The target, a Sel1 repeat family protein from Gammaproteobacteria: MRYSWLILLVLLVGCASRPSERAIINMPVSDVLPLAEEGDSNAMHALCYRYLYGEDGAQKNYETAFKWCEKSALTGQSSSLTLLAEMYYLGQYVKRDYDKAFTYYKKAAGKDHNHAQFMLFVMYNSGQSVEKDIKKAEYWIKRAARNGNPQAQKILRN

The starting design, a 94-residue minibinder: MSEEKEKFIASLEKIIVKIARKSGDPKKALNVFEGFMEAANGGTEKPPEYLELPAEDKQDLLDLAHRYMRKGLFDPAFVGQLMQVVIEDEKKKE

Structure prediction before any mutation:
Amino acid sequence: MRYSWLILLVLLVGCASRPSERAIINMPVSDVLPLAEEGDSNAMHALCYRYLYGEDGAQKNYETAFKWCEKSALTGQSSSLTLLAEMYYLGQYVKRDYDKAFTYYKKAAGKDHNHAQFMLFVMYNSGQSVEKDIKKAEYWIKRAARNGNPQAQKILRN
Amino acid sequence: MSEEKEKFIASLEKIIVKIARKSGDPKKALNVFEGFMEAANGGTEKPPEYLELPAEDKQDLLDLAHRYMRKGLFDPAFVGQLMQVVIEDEKKKE
Repeated sequence: MRYSWLILLVLLVGCASRPSERAIINMPVSDVLPLAEEGDSNAMHALCYRYLYGEDGAQKNYETAFKWCEKSALTGQSSSLTLLAEMYYLGQYVKRDYDKAFTYYKKAAGKDHNHAQFMLFVMYNSGQSVEKDIKKAEYWIKRAARNGNPQAQKILRN
Repeated sequence: MSEEKEKFIASLEKIIVKIARKSGDPKKALNVFEGFMEAANGGTEKPPEYLELPAEDKQDLLDLAHRYMRKGLFDPAFVGQLMQVVIEDEKKKE
């Protein structure tokens, strides 16, 4: 009796206490950092984003952003996979590497991340990392548009 | 004006002020600003003054353009021109 109530209470508190991605957006860095250190993938992504762009109380720092994006991407968090791919695509902190960018964009696109899907369109249409393939490019821009990518929607509307 | 376009303009202005201070050439910085504003309104041509910028400033502007291309503000062709300049600069250092 003594331990079953405590176990149930701990499980309920643990499950109920995780903040949503929207709630994390409104937290200061000082509140997000402990969540990220405990392994919350959305908190890790939030730190990557903030350090990448220097926003929401973080001073821009590519090295710190990269470390948090790597950790978040290991959990399969699609927005972090996308930002990690962007760092390799643009050469932010790391040497530009289209092959690594494509690998991470493909993982995120498979999870229906619409910007990653749009970037696969760009890469197939231009032959970056992969052989130019207009049919695959058309496939990915249509998926990106269905998933709400604004640039894909603009291109297909015209 | 959209909220995303206002955020883009604010970010662009910070970079342009830095460029103007470093170069001592406010007209070059203004031409770069105007060229990026034209691109945000549907243009696809990079400003010629972009080629003359230090590598750090070229990279900062490329990163900004890619971020806001993601939000639908820029044509990929514009971002591709900026990328080509940065890539060609990297080859000269090899």

The site lay mostly on target helices, which presented aromatic residues (Y49, Y53, Y89, F118) and other nonpolar ones (L90, M119) alongside the charged E86, with E55 and R96 on loops. The binder met it mainly through helices 4 and 5. All structures and binding effects here are a prediction model's presumably reasonable guesses, not measurements.

Mutations were always in the binder, and each mutant was compared with its parent, the best design up to that point.

## Mutant 1: H66F

Binder H66, on helix 4, hydrogen-bonded to target E86 and lay against E86, Y89 and L90. H66F improved predicted binding and became the parent. The phenylalanine gave up the hydrogen bond but kept the packing and extended it to target H115 and M119, suggesting that nonpolar contact was worth more here.

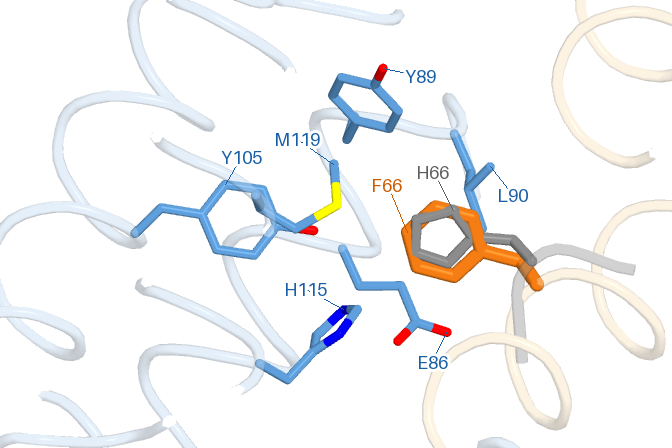
H66F, with the old side chain in gray, the new one in orange, and target residues including E86, Y89, L90 and M119 in blue. The close-ups each come from a single predicted structure, whose polar contacts are dashed; only those that persist from model to model count as bonds in the text.

## Mutant 2: R70H

R70, a helical turn further along, formed a salt bridge with target E86, hydrogen-bonded to Y53 and touched H115. With R70H, predicted binding was essentially unchanged, so the parent stayed. Histidine lost both polar links and rested against target H115 and M119. That packing may have compensated, or the links may have contributed little.

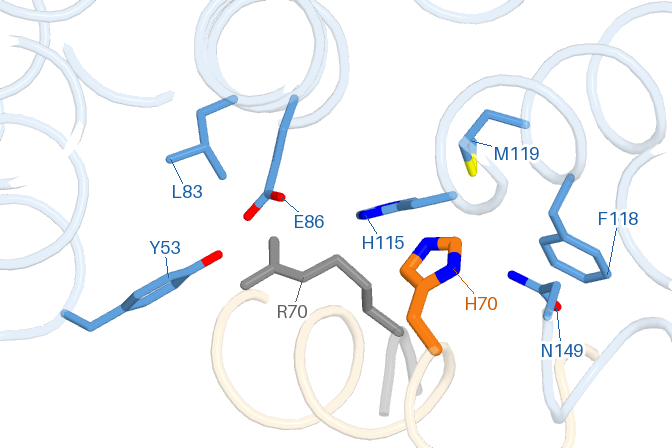
R70H with target Y53, E86, H115 and M119.

## Mutant 3: D63I/R67Y

On helix 4, D63 hydrogen-bonded to target Y62 and Q92, while R67 paired with E55, hydrogen-bonded to Y49 and leaned on Y53. D63I/R67Y scored below the parent. I63 still touched Q92 but could not form the side-chain hydrogen bonds. Y67 reached the same partners as arginine, with a neutral hydrogen bond replacing the salt bridge. Either loss could have been responsible.

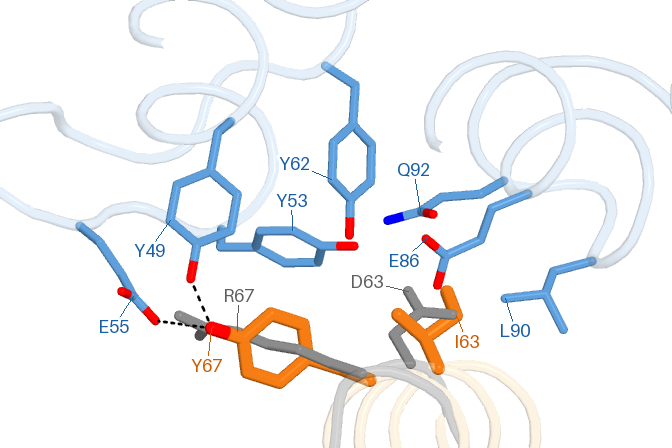
D63I/R67Y near target Y49, Y53, E55, Y62 and Q92.

## Mutant 4: F66K

The parent's F66 sat among target E86, Y89, L90, H115 and M119. F66K was computed to be strongly unfavorable, and no reliable bound arrangement emerged. Although E86 offered an opposite charge, lysine probably paid too much to shed its water among these largely nonpolar neighbors.

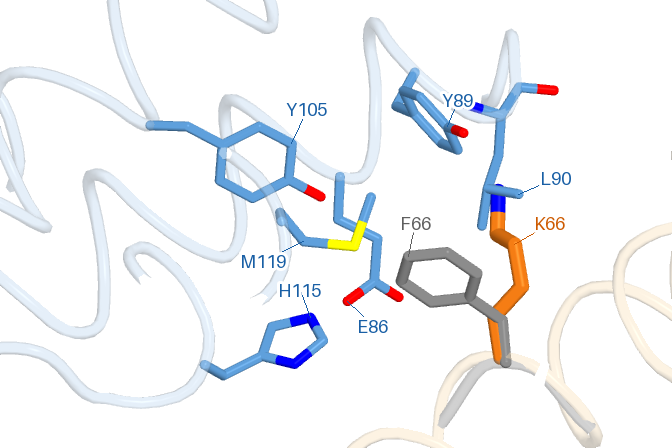
F66K overlaid on the parent's pose, with target E86, Y89, L90 and M119.

## Mutant 5: R67T/E90K

R67T/E90K altered two salt-bridging residues: R67, paired with target E55, and E90 on helix 5, paired with target R96. Predicted binding was sharply reduced, and the model could not place the binder with confidence. Threonine was probably too short to reach E55, and lysine would be expected to repel R96, but the two effects could not be separated.

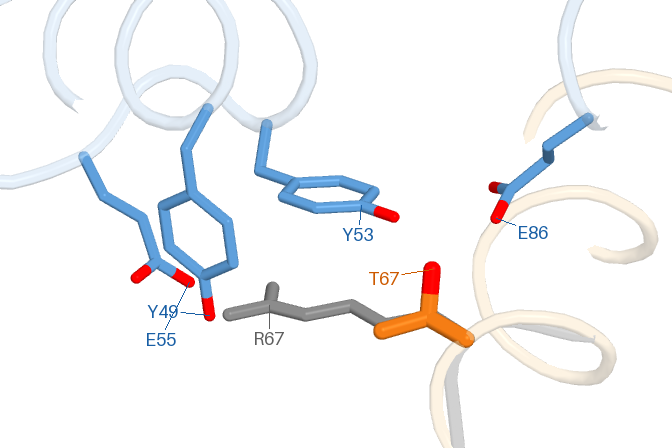
R67T from the double mutant, superimposed on the parent's pose beside target Y49, Y53 and E55.

## Mutant 6: K71R

K71, on helix 4, only grazed target P150. K71R scored level with the parent and was not kept. Arginine brushed Y49 as well as P150, but the swap preserved the charge at what seemed a peripheral position.

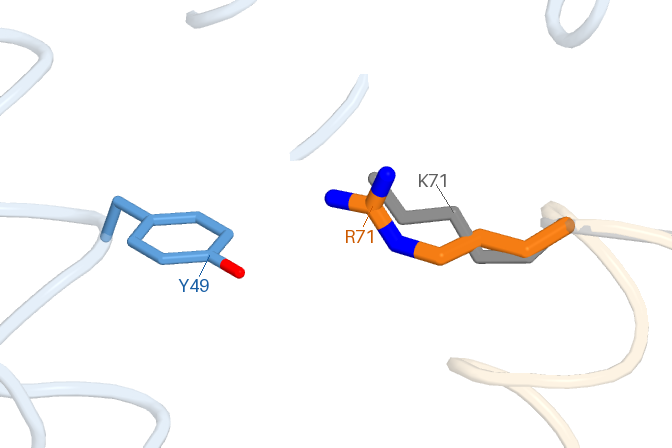
K71R beside target Y49.

## Mutant 7: F66M/M83L

F66 occupied the patch around target Y89, L90 and M119, and binder M83, on helix 5, touched Y89 and L90. F66M/M83L scored above the parent and replaced it.

M66 kept the ring's partners except H115, and binder L83 retained only Y89. Elsewhere, the backbone of binder L73 gained a hydrogen bond to target Q151, while D63 lost its bond to target Y62. Flexible methionine may have let the helices settle better, but the contacts did not explain the gain, and neither mutation could be credited alone.

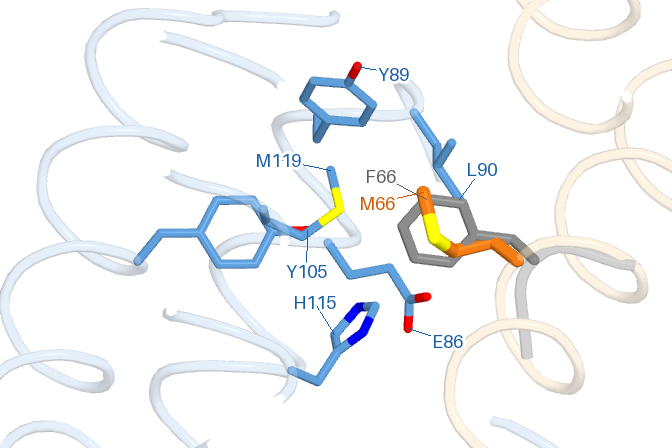
F66M from the double mutant, among target E86, Y89, L90, H115 and M119.

## Mutant 8: L83D/I87W

On helix 5, binder L83 rested on target Y89, and I87 on target R96. L83D/I87W scored far below the parent and yielded no trustworthy complex. Aspartate put a charge against an aromatic surface, and tryptophan may have been too bulky; either could have disrupted the fit.

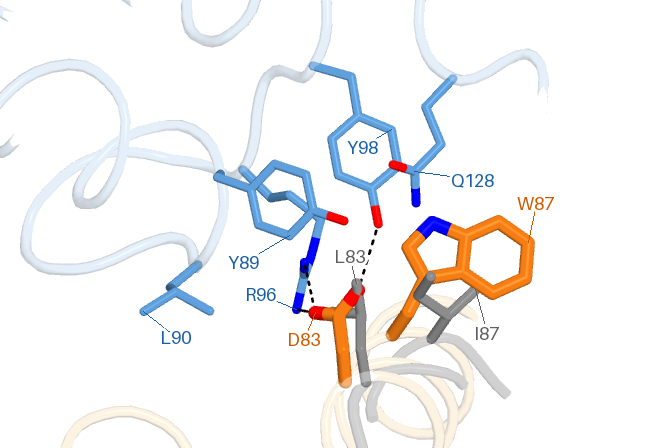
L83D/I87W with target Y89, L90, R96 and Y98.

## Mutant 9: Q59S

Q59, on helix 4, hydrogen-bonded to the backbone of target L90. Q59S reduced predicted binding. Serine lost that bond and made only glancing contact with target Y62. Binder D60 and D63 regained polar links to target K60 and Y62, but these apparently did not compensate, suggesting that glutamine's reach mattered.

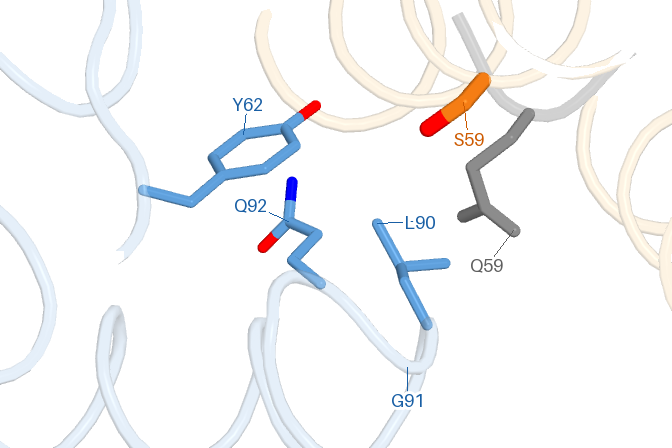
Q59S near target Y62, L90, G91 and Q92.

## Mutant 10: R67H

R67 still engaged target Y49, Y53 and E55. Changed on its own, R67H was computed to be unfavorable. Histidine packed against both tyrosines and hydrogen-bonded to E55, but this shorter, mostly neutral side chain made no salt bridge, which likely accounted for the drop.

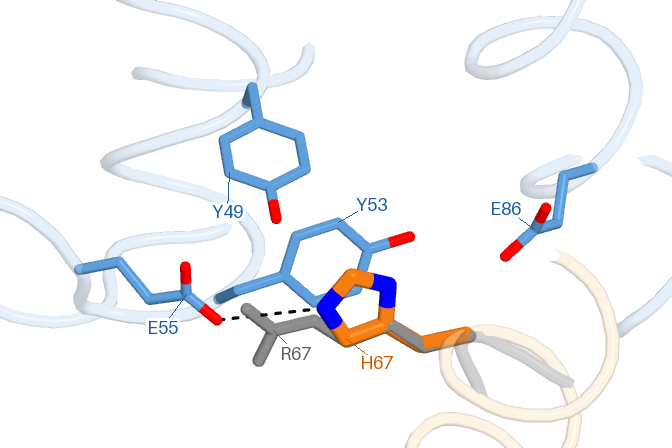
R67H with target Y49, Y53 and E55.

## Mutant 11: R67F

R67F placed a purely nonpolar ring where arginine had met the two target tyrosines and E55. Predicted binding was greatly reduced, leaving no dependable model of the complex. Unlike histidine or tyrosine, phenylalanine could offer E55 not even a hydrogen bond, a plausible reason for the severity.

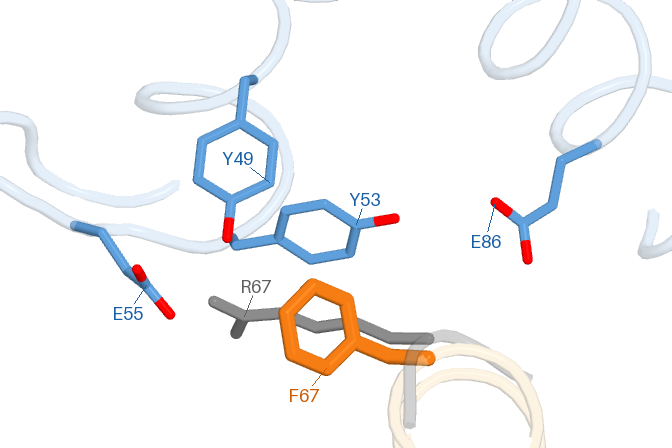
R67F next to target Y49, Y53 and E55.

## Mutant 12: P76Y

P76, at the start of helix 5, touched target F118. Predicted binding improved with P76Y, which was carried forward. Tyrosine kept F118, added V122 and hydrogen-bonded to Y89, while its backbone bonded to Q151. Binder D75 also gained a salt bridge with target K154, although G72 and L73 lost their backbone bonds to Q151. The larger ring probably covered nonpolar surface that proline had left open.

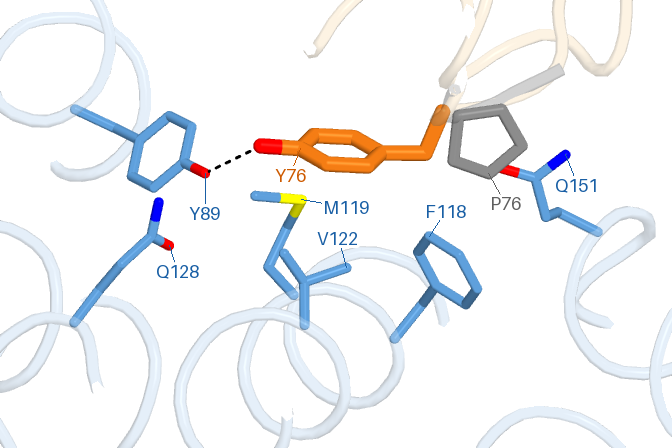
P76Y with target Y89, F118, V122 and Q151.

## Mutant 13: G80Q

G80, on helix 5, had no consistent contact with the target. G80Q left predicted binding about the same and was set aside. Glutamine found no lasting partner either, presumably because it lay too far from the target.

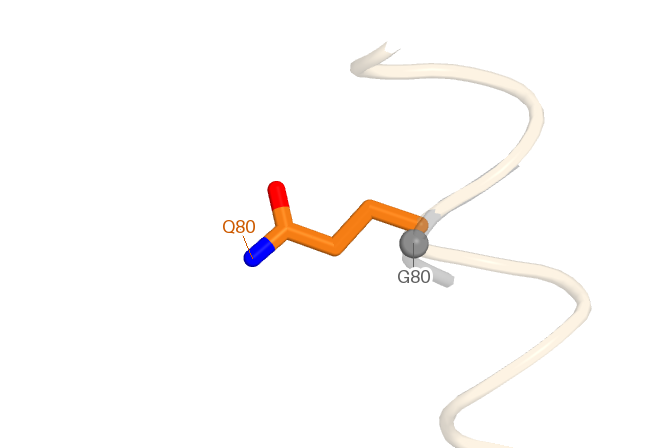
G80Q, with no target residue near enough to draw.

## Mutant 14: R67K

R67K replaced the arginine that linked target Y49, Y53 and E55. It was computed to be roughly neutral, and the parent was retained. Lysine lost the hydrogen bond to Y49 but preserved the Y53 packing and the E55 salt bridge. Together with the other mutations here, this suggested that a long, positive side chain mattered more than the Y49 bond.

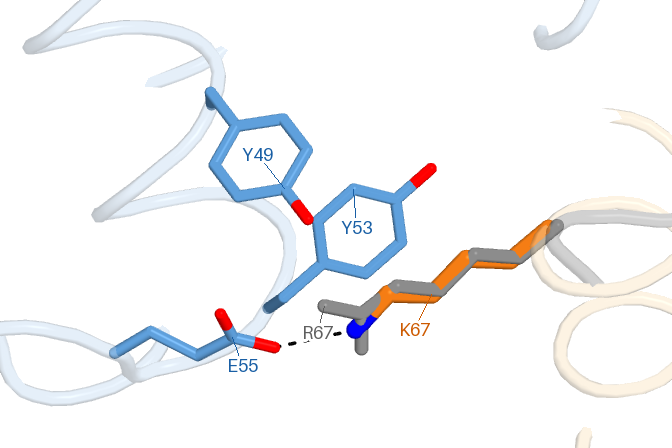
R67K beside target Y49, Y53 and E55.

## Mutant 15: Y76E/L83F

Binder Y76 contacted target Y89, F118, V122 and Q151, and binder L83 also lay against Y89. Y76E/L83F scored well below the parent, a large loss. E76 kept only F118, whereas F83 spread across target Y89, L90, R96 and Y98, and binder I87 lost touch with R96. Swapping a ring for a charge on a nonpolar patch was a likely cause, though crowding by F83 could have contributed.

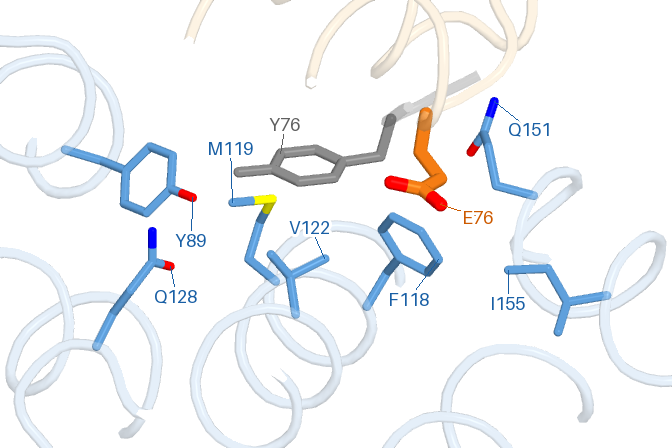
Y76E from the double mutant, near target Y89, F118, V122 and Q151.

## What the predictions favored

The best design was mutant 12, which carried H66M/P76Y/M83L, scored far above the start and had a confidently modelled interface.

Its sequence: MSEEKEKFIASLEKIIVKIARKSGDPKKALNVFEGFMEAANGGTEKPPEYLELPAEDKQDLLDLAMRYMRKGLFDYAFVGQLLQVVIEDEKKKE

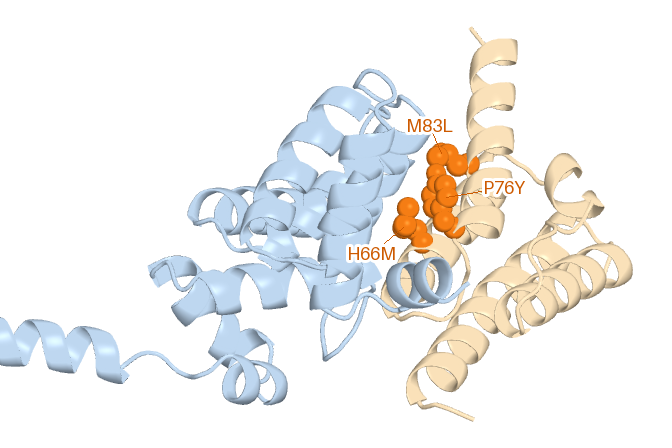
The final complex, with the target in pale blue, the binder in pale orange and the changed side chains as orange spheres.

The predictions favored a nonpolar center with polar links around it. Binder position 66 suited methionine or phenylalanine against target Y89, L90 and M119. Position 76 suited tyrosine, which covered F118 and V122 and bonded to Y89. Position 67 called for arginine or lysine to pair with E55, and position 59 for glutamine's reach to the L90 backbone.

Binder D63, L83, I87 and E90 completed the interface at target Q92, Y89 and R96, but were only ever mutated alongside another residue, so their individual worth remained uncertain. Positions 70, 71 and 80 tolerated the one substitution each received.

The changes to avoid, by these predictions, were lysine at 66, rings at 67 and shortening 59 to serine. Acidic residues at 76 or 83 and a charge reversal at 90 also looked risky, though that evidence came only from double mutants.